The site considered here, on Immunity protein 8 from Paenibacillaceae, poses a mixed chemical problem. Its strands and neighbouring loops present hydrophobic side chains among charged groups and backbone atoms, so a binder must cover nonpolar surface while satisfying the polar groups it takes away from water.

Target sequence: MLVIKALTKIFEDWGDDIDDFYITYHVDISPKEINGASDLFSFELISPRRLERMVGQGDIIIGRGHIITGDFNEKKLEETLRHIINKCSDGDINKANHNLSKYFRWEMDE

Starting design, a 66-residue minibinder with two helices: NPPRRERTRRWLETRLEQLPEVVEQYAERYEEAREAGDDRRADRFLGLVEKFEAEYDEVRAALAAA

Predicted starting complex, target first:
């Protein structure tokens, strides 16, 4: 069973309104029973207003690693993350991390 | 990482204000991992501290040049 060991807001950019945001998170994920081995992932939390402005200015966003939500609600975000992570669970940690990388960017820095 | 279209002075000032808190969070996790004897996690958290400290220095230098 995969669990979140840490969730860190590493960048945030807010517009003038509370529904205009672009936030980058690190999420540290491992099997519950393992204390010394975890993998680091990143994702963006973006509001529809921010997304519309970015693509309207010519940005192309491929979508992987982005969670789109109308309001900033960390409780709802954490519930959504737990749901995604549970669906990615596998008895093989390499396969579990591969599944996670379909939703999040895997930070495999050396 | 969000796309970097242009790093305005406002962007740099805001980032410079954010980075110390990020560094502090990873530094605290580093100390906790060390105290728990979790050397692998401690090494990773220290690497993240160093990464964000380097970004702080880079942002500060970019502001000075702006």
């Amino acid at each position: 069973m995969l669990v979140i060991k840490a969730l860190t807001k590493i960048f945030e950019d807010w517009g003038d309104d509370i529904d205009d945001f672009y936030i980058t998170y690190h999420v540290d994920i491992s099997p519950k029973e393992i204390n010394g081995a975890s993998d680091l992932f990143s994702f963006e939390l973006i509001s529809p207003r921010r997304l519309e402005r970015m693509v309207g200015q010519g940005d192309i966003i491929i979508g992987r690693g982005h969670i789109i939500t109308g309001d900033f609600n960390e409780k709802k975000l954490e519930e959504t993350l737990r749901h995604i992570i549970n669906k990615c669970s596998d008895g093989d940690i390499n396969k579990a991390n591969h599944n996670l990388s379909k939703y999040f960017r895997w930070e495999m820095d050396e | 990482n969000p796309p970097r279209r242009e790093r305005t002075r406002r962007w740099l000032e805001t980032r410079l204000e954010q980075l110390p808190e990020v560094v502090e969070q990873y530094a605290e996790r580093y100390e906790e991992a060390r105290e728990a004897g979790d050397d692998r996690r401690a090494d990773r958290f220290l690497g993240l501290v160093e990464k964000f400290e380097a970004e702080y220095d880079e942002v500060r230098a970019a502001l000075a040049a702006a």

All structures are predicted, and every change in binding is a model's assessment of them rather than a measurement. Each candidate is compared with the parent, the best design up to that point.

## Candidate 1

R5Q/F52L replaces binder R5, a loop residue salt-bridged to target D59, and binder F52, which rests against target I10 and H26 from helix 2. The candidate ranks lower and is set aside. It cannot be placed reliably on the target, so its contacts are uncertain; losing either the charge or the ring could be responsible.

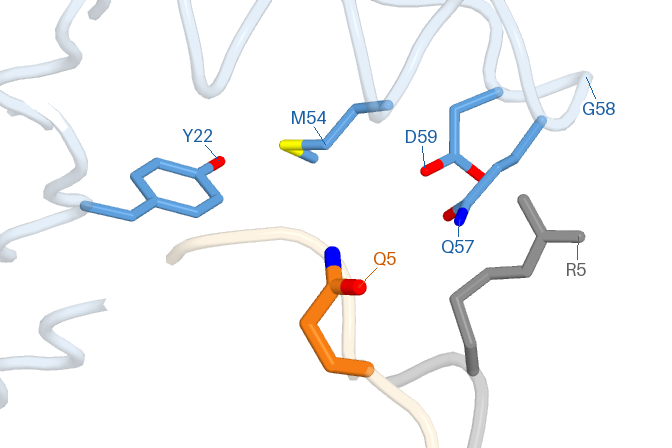
R5Q overlaid on the parent's pose near target Y22, M54 and D59, with the old side chain gray, the new one orange and target residues blue. In every panel, a dashed line is a polar contact in that particular model; only those that persist from model to model count as bonds in the text.

## Candidate 2

Y26F/F52R alters that same ring and binder Y26, which touches target T8 and hydrogen-bonds to target H26 from helix 1. Predicted binding is far worse, again without a trustworthy pose. Removing a hydroxyl and putting a charge beside hydrophobic I10 are both plausible costs.

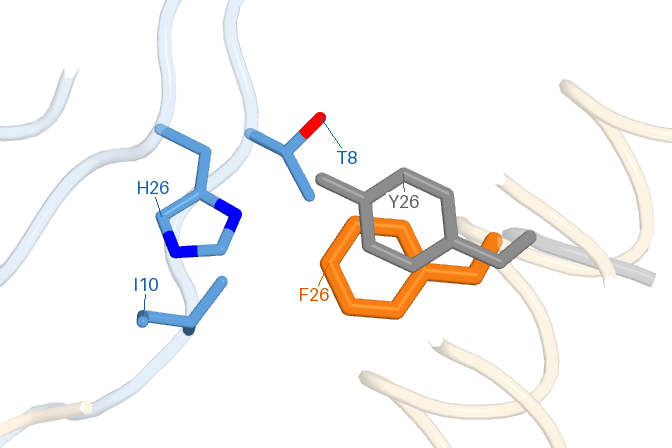
Y26F with target T8, I10 and H26.

## Candidate 3

In N1Q/R15K, the outgoing N1 makes a backbone hydrogen bond to target E44, while R15 in helix 1 contacts target F11 and bonds to the I10 backbone. The candidate is predicted to bind better and becomes the parent.

K15 keeps only the F11 contact, and Q1 has no lasting partner. The binder resettles: its R10 pairs with target D13, though close to like-charged R50, and its W11 reaches target Y22, while P3 and Y26 give up some packing. The gain may come from this repositioning, and cannot be assigned to either replacement.

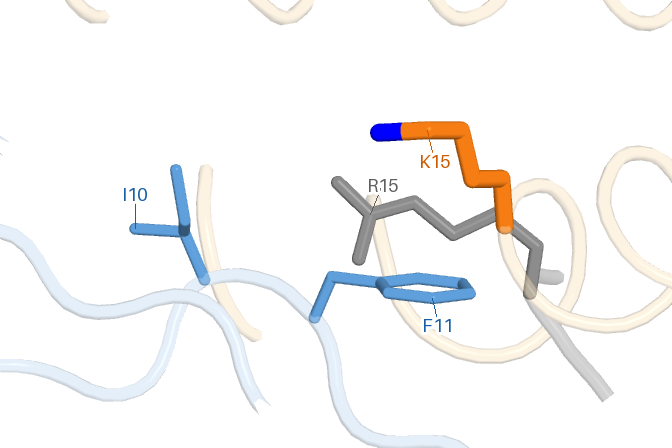
R15K with target I10 and F11.

## Candidate 4

K15F/R44S replaces the lysine against target F11 and a helix 2 arginine bonded to the target S38 backbone. The modelled interaction gets much weaker. F15 still meets F11, but S44 holds no partner, and the binder moves, separating its W11 from target Y22. Serine is probably too short, although F15 may share the blame.

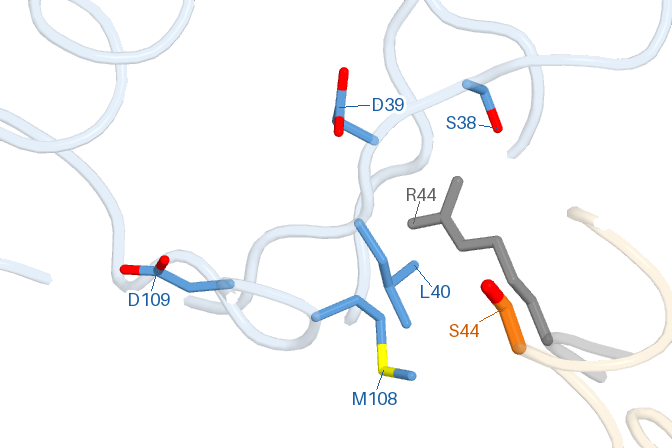
R44S with target S38, D39 and L40.

## Candidate 5

R44K/F45Y revisits that S38-bonded arginine and adds a hydroxyl to its neighbour, which has no persistent target contact. This is a better predicted binder, and both replacements are kept. K44 forms a salt bridge with target D28 and bonds to both the backbone and side chain of S38, whereas Y45 remains unengaged. The contacts suggest that the compact ammonium group suits this polar site, but neither replacement is tested alone.

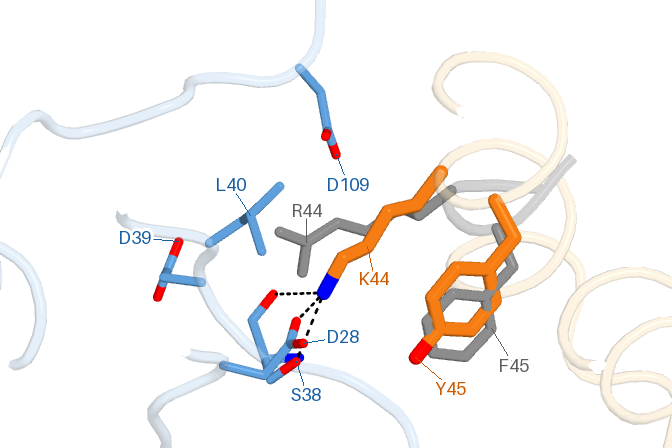
R44K/F45Y with target D28, S38 and L40.

## Candidate 6

D38Y/L48M changes a loop aspartate that grazes target G36 and a helix 2 leucine lying against target L40. The ranking is essentially unchanged, so the parent stays. Y38 covers N35 and G36, binder R41 engages the same target loop, and M48 retains L40, but binder Y26 loses its packing against H26. Gains and losses may cancel.

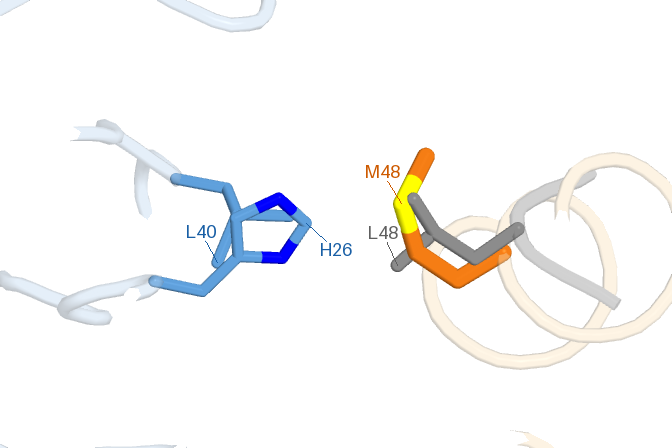
L48M with target H26 and L40.

## Candidate 7

Y26F, now alone, removes the hydroxyl from a binder ring that both touches and hydrogen-bonds to target H26. The candidate ranks far lower. No dependable pose emerges, but with only an oxygen removed, the hydrogen bond is the likely loss, consistent with candidate 2.

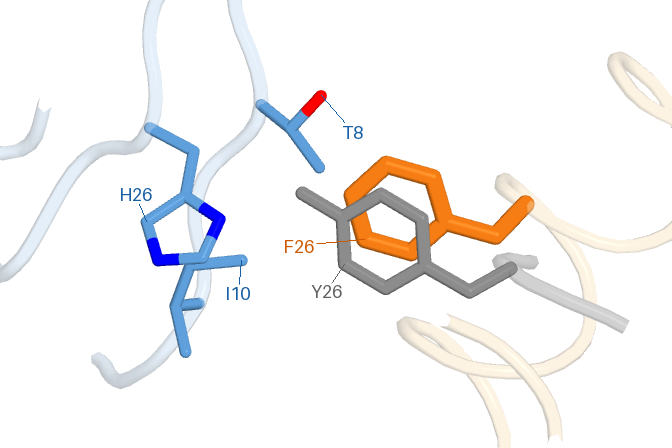
Y26F with target T8, I10 and H26.

## Candidate 8

L48Y puts an aromatic side chain in place of the binder leucine adjoining target L40. The result is a poorer predicted binder. Y48 still touches L40, so the contacts leave the decline unexplained; a rigid, polar-tipped ring may fit less comfortably than leucine or methionine.

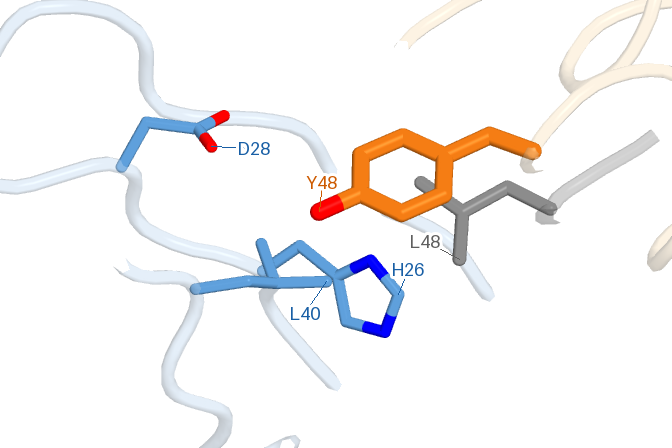
L48Y with target H26, D28 and L40.

## Candidate 9

Q18H replaces a helix 1 glutamine that lies along target E12 and hydrogen-bonds to its backbone. The candidate is predicted to bind far worse. H18 preserves both interactions, and nothing in the contacts accounts for so large a drop.

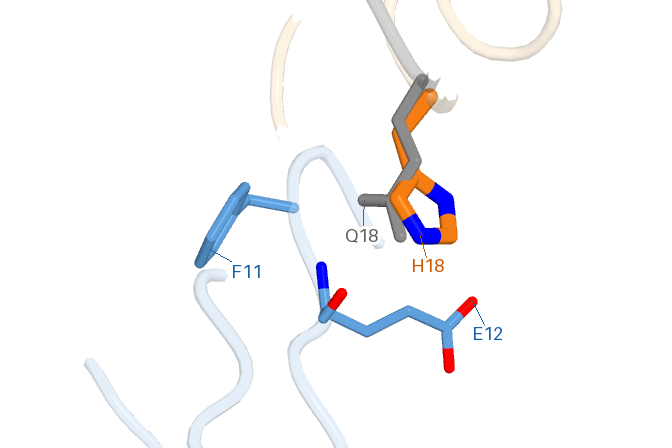
Q18H with target F11 and E12.

## Candidate 10

R5Q/W11E changes binder R5, now close to like-charged target R53, and binder W11, which spreads from helix 1 over target F11, D13 and Y22. The modelled interaction weakens. Q5 has no stable partner, and E11 only brushes F11. Losing the broad indole probably outweighs any relief of repulsion, although R5Q also appears in the lower-ranked candidate 1.

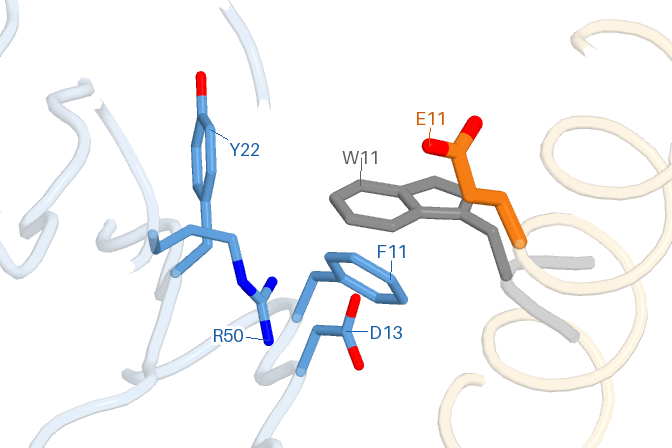
W11E with target F11, D13 and Y22.

## Candidate 11

F52D exchanges the binder ring covering target I10 and H26 for a small carboxylate. It ranks far below the parent. D52 maintains contact with neither residue, suggesting that this patch needs nonpolar bulk that aspartate cannot supply.

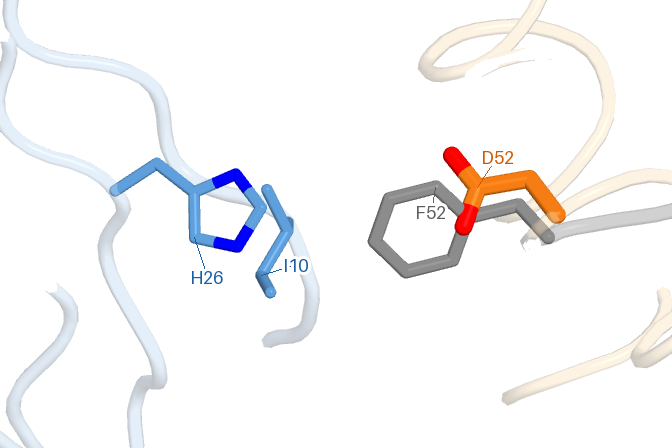
F52D with target I10 and H26.

## Candidate 12

L48P places proline in helix 2, where leucine meets target L40. Predicted binding is much worse. P48 scarcely reaches L40, and added packing between binder K44 and target S38 does not compensate. Proline also lacks the amide hydrogen needed within a helix, so it may disturb the backbone.

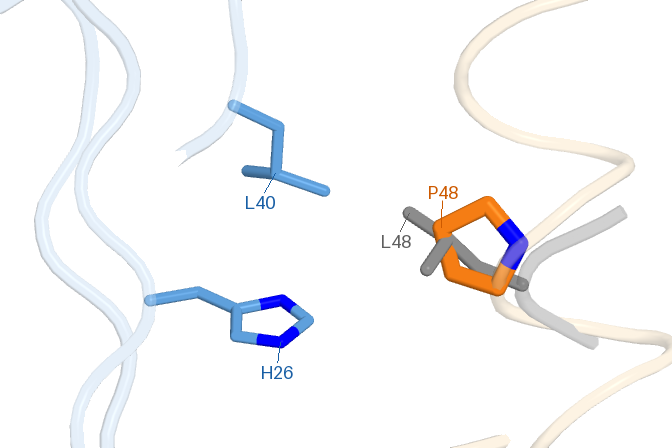
L48P with target H26 and L40.

## Candidate 13

K15F/K44Q replaces two binder lysines, the first against target F11 and the second bound to target D28 and S38. This is a far poorer predicted binder. F15 retains F11, while Q44 keeps only the S38 backbone bond. The binder also slides, parting W11 from target Y22 and F52 from target I10. The missing salt bridge is a likely cause, but K15F is shared with candidate 4 and remains suspect.

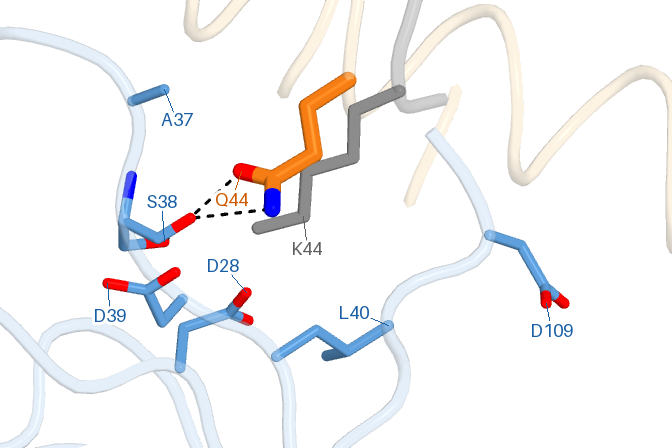
K44Q with target D28, S38 and L40.

## Candidate 14

K44W/F52I removes the lysine serving target D28 and S38 together with the ring on target I10 and H26. The modelled interaction becomes far weaker. W44 leans on target L40 and M108, binder R41 bonds to S38, and I52 has no consistent contact. New hydrophobic packing apparently cannot cover the combined losses, and hydrophobicity alone may be insufficient at position 52.

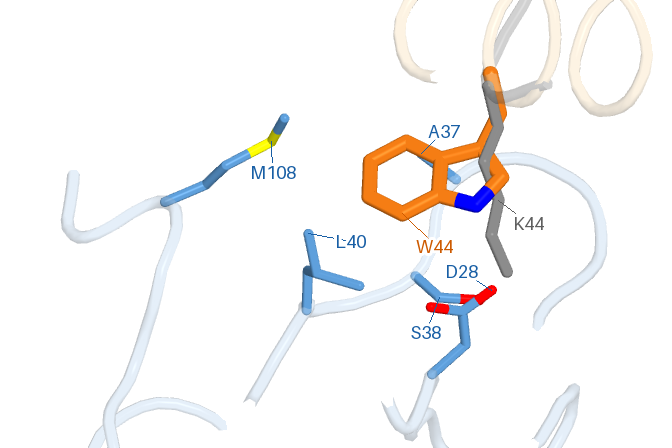
K44W near target D28, S38, L40 and M108, with the parent overlaid on the new pose.

## Candidate 15

R29Y replaces a helix 1 arginine hydrogen-bonded to target T8. The candidate ranks higher and becomes the parent. Y29 lies against target A6 and bonds to the L7 backbone. As the binder adjusts, its Q25 meets target T8 and its D38 engages N35 and G36, although W11 leaves Y22. Tyrosine plausibly suits this strand by covering a small nonpolar residue while satisfying a backbone group.

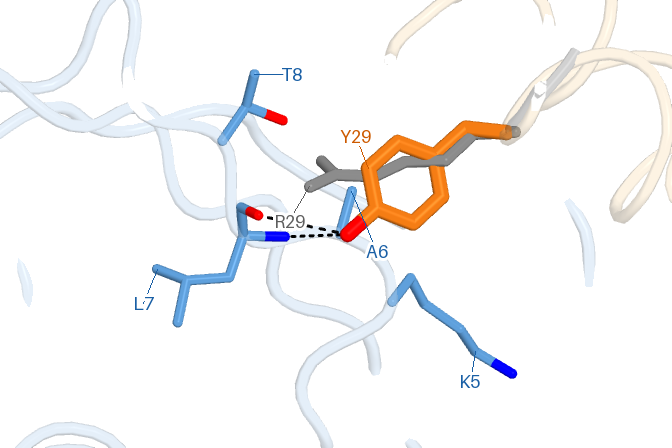
R29Y near target K5, A6, L7 and T8, with the parent overlaid on the new pose.

## Candidate 16

R4E reverses the charge of a binder loop residue with no regular target contact. The candidate is predicted to bind much worse. E4 is equally detached, yet the binder moves: Y29 trades the L7 backbone for T8, and R41 leaves target K5. An indirect electrostatic or conformational effect is possible, but local contacts offer no explanation.

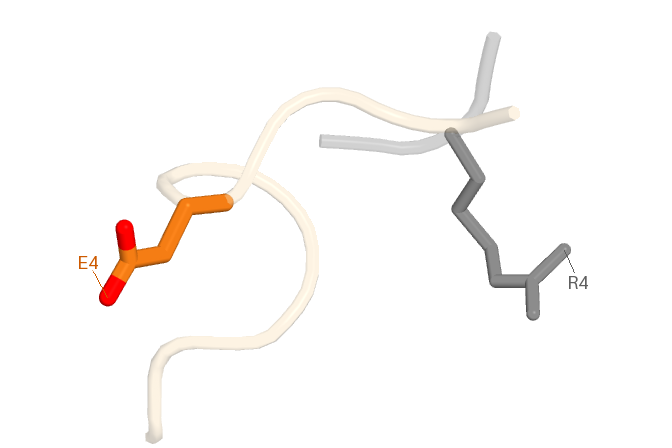
R4E, with the parent overlaid on the new pose and no target residue near enough to draw.

## Candidate 17

R40A/K44T shortens two helix 2 residues, the arginine touching target G36 and the lysine bound to target D28 and S38. The ranking falls sharply. A40 contacts G36 and A37, but T44 only skims S38. In the altered pose, binder Y26 loses its H26 packing and Y29 its L7 bond. Loss of the lysine's polar network is the likelier cause, though the replacements are not separated.

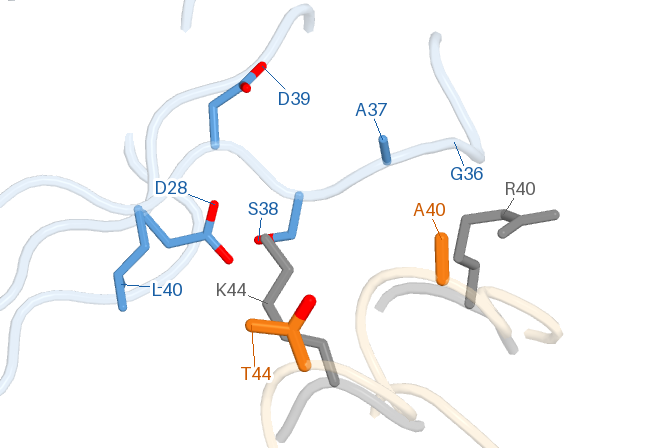
R40A/K44T with target D28, G36, A37 and S38.

## What the target favors

The best design is candidate 15, which carries N1Q/R15K/R29Y/R44K/F45Y and ranks far above the start, with a confidently predicted interface.

Final sequence: QPPRRERTRRWLETKLEQLPEVVEQYAEYYEEAREAGDDRRADKYLGLVEKFEAEYDEVRAALAAA

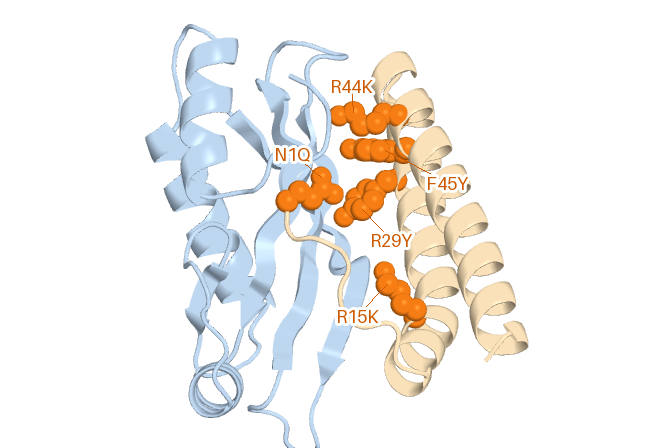
The final complex, with the target pale blue, the binder pale orange and side chains that differ from the start as orange spheres.

Along binder helix 1, the predictions favor tyrosine at 26, with its hydroxyl available to target H26, and tyrosine at 29, facing A6 and the L7 backbone. Glutamine at 18 is preferred to histidine beside target E12. W11 and K15 cover target F11, although their individual contributions are unresolved.

Along helix 2, they favor phenylalanine at 52 over target I10 and H26, and leucine, or perhaps methionine, at 48 against L40. Position 44 appears to need a long, positively charged side chain, preferably lysine, for target D28 and S38; every neutral replacement ranks far lower, though always alongside another change. Y45 also contacts A6 and hydrogen-bonds to D28 in the final model.

The predictions discourage proline or tyrosine at 48, aspartate at 52, removal of the Y26 hydroxyl, and glutamate at 4, even though that position lies away from the interface.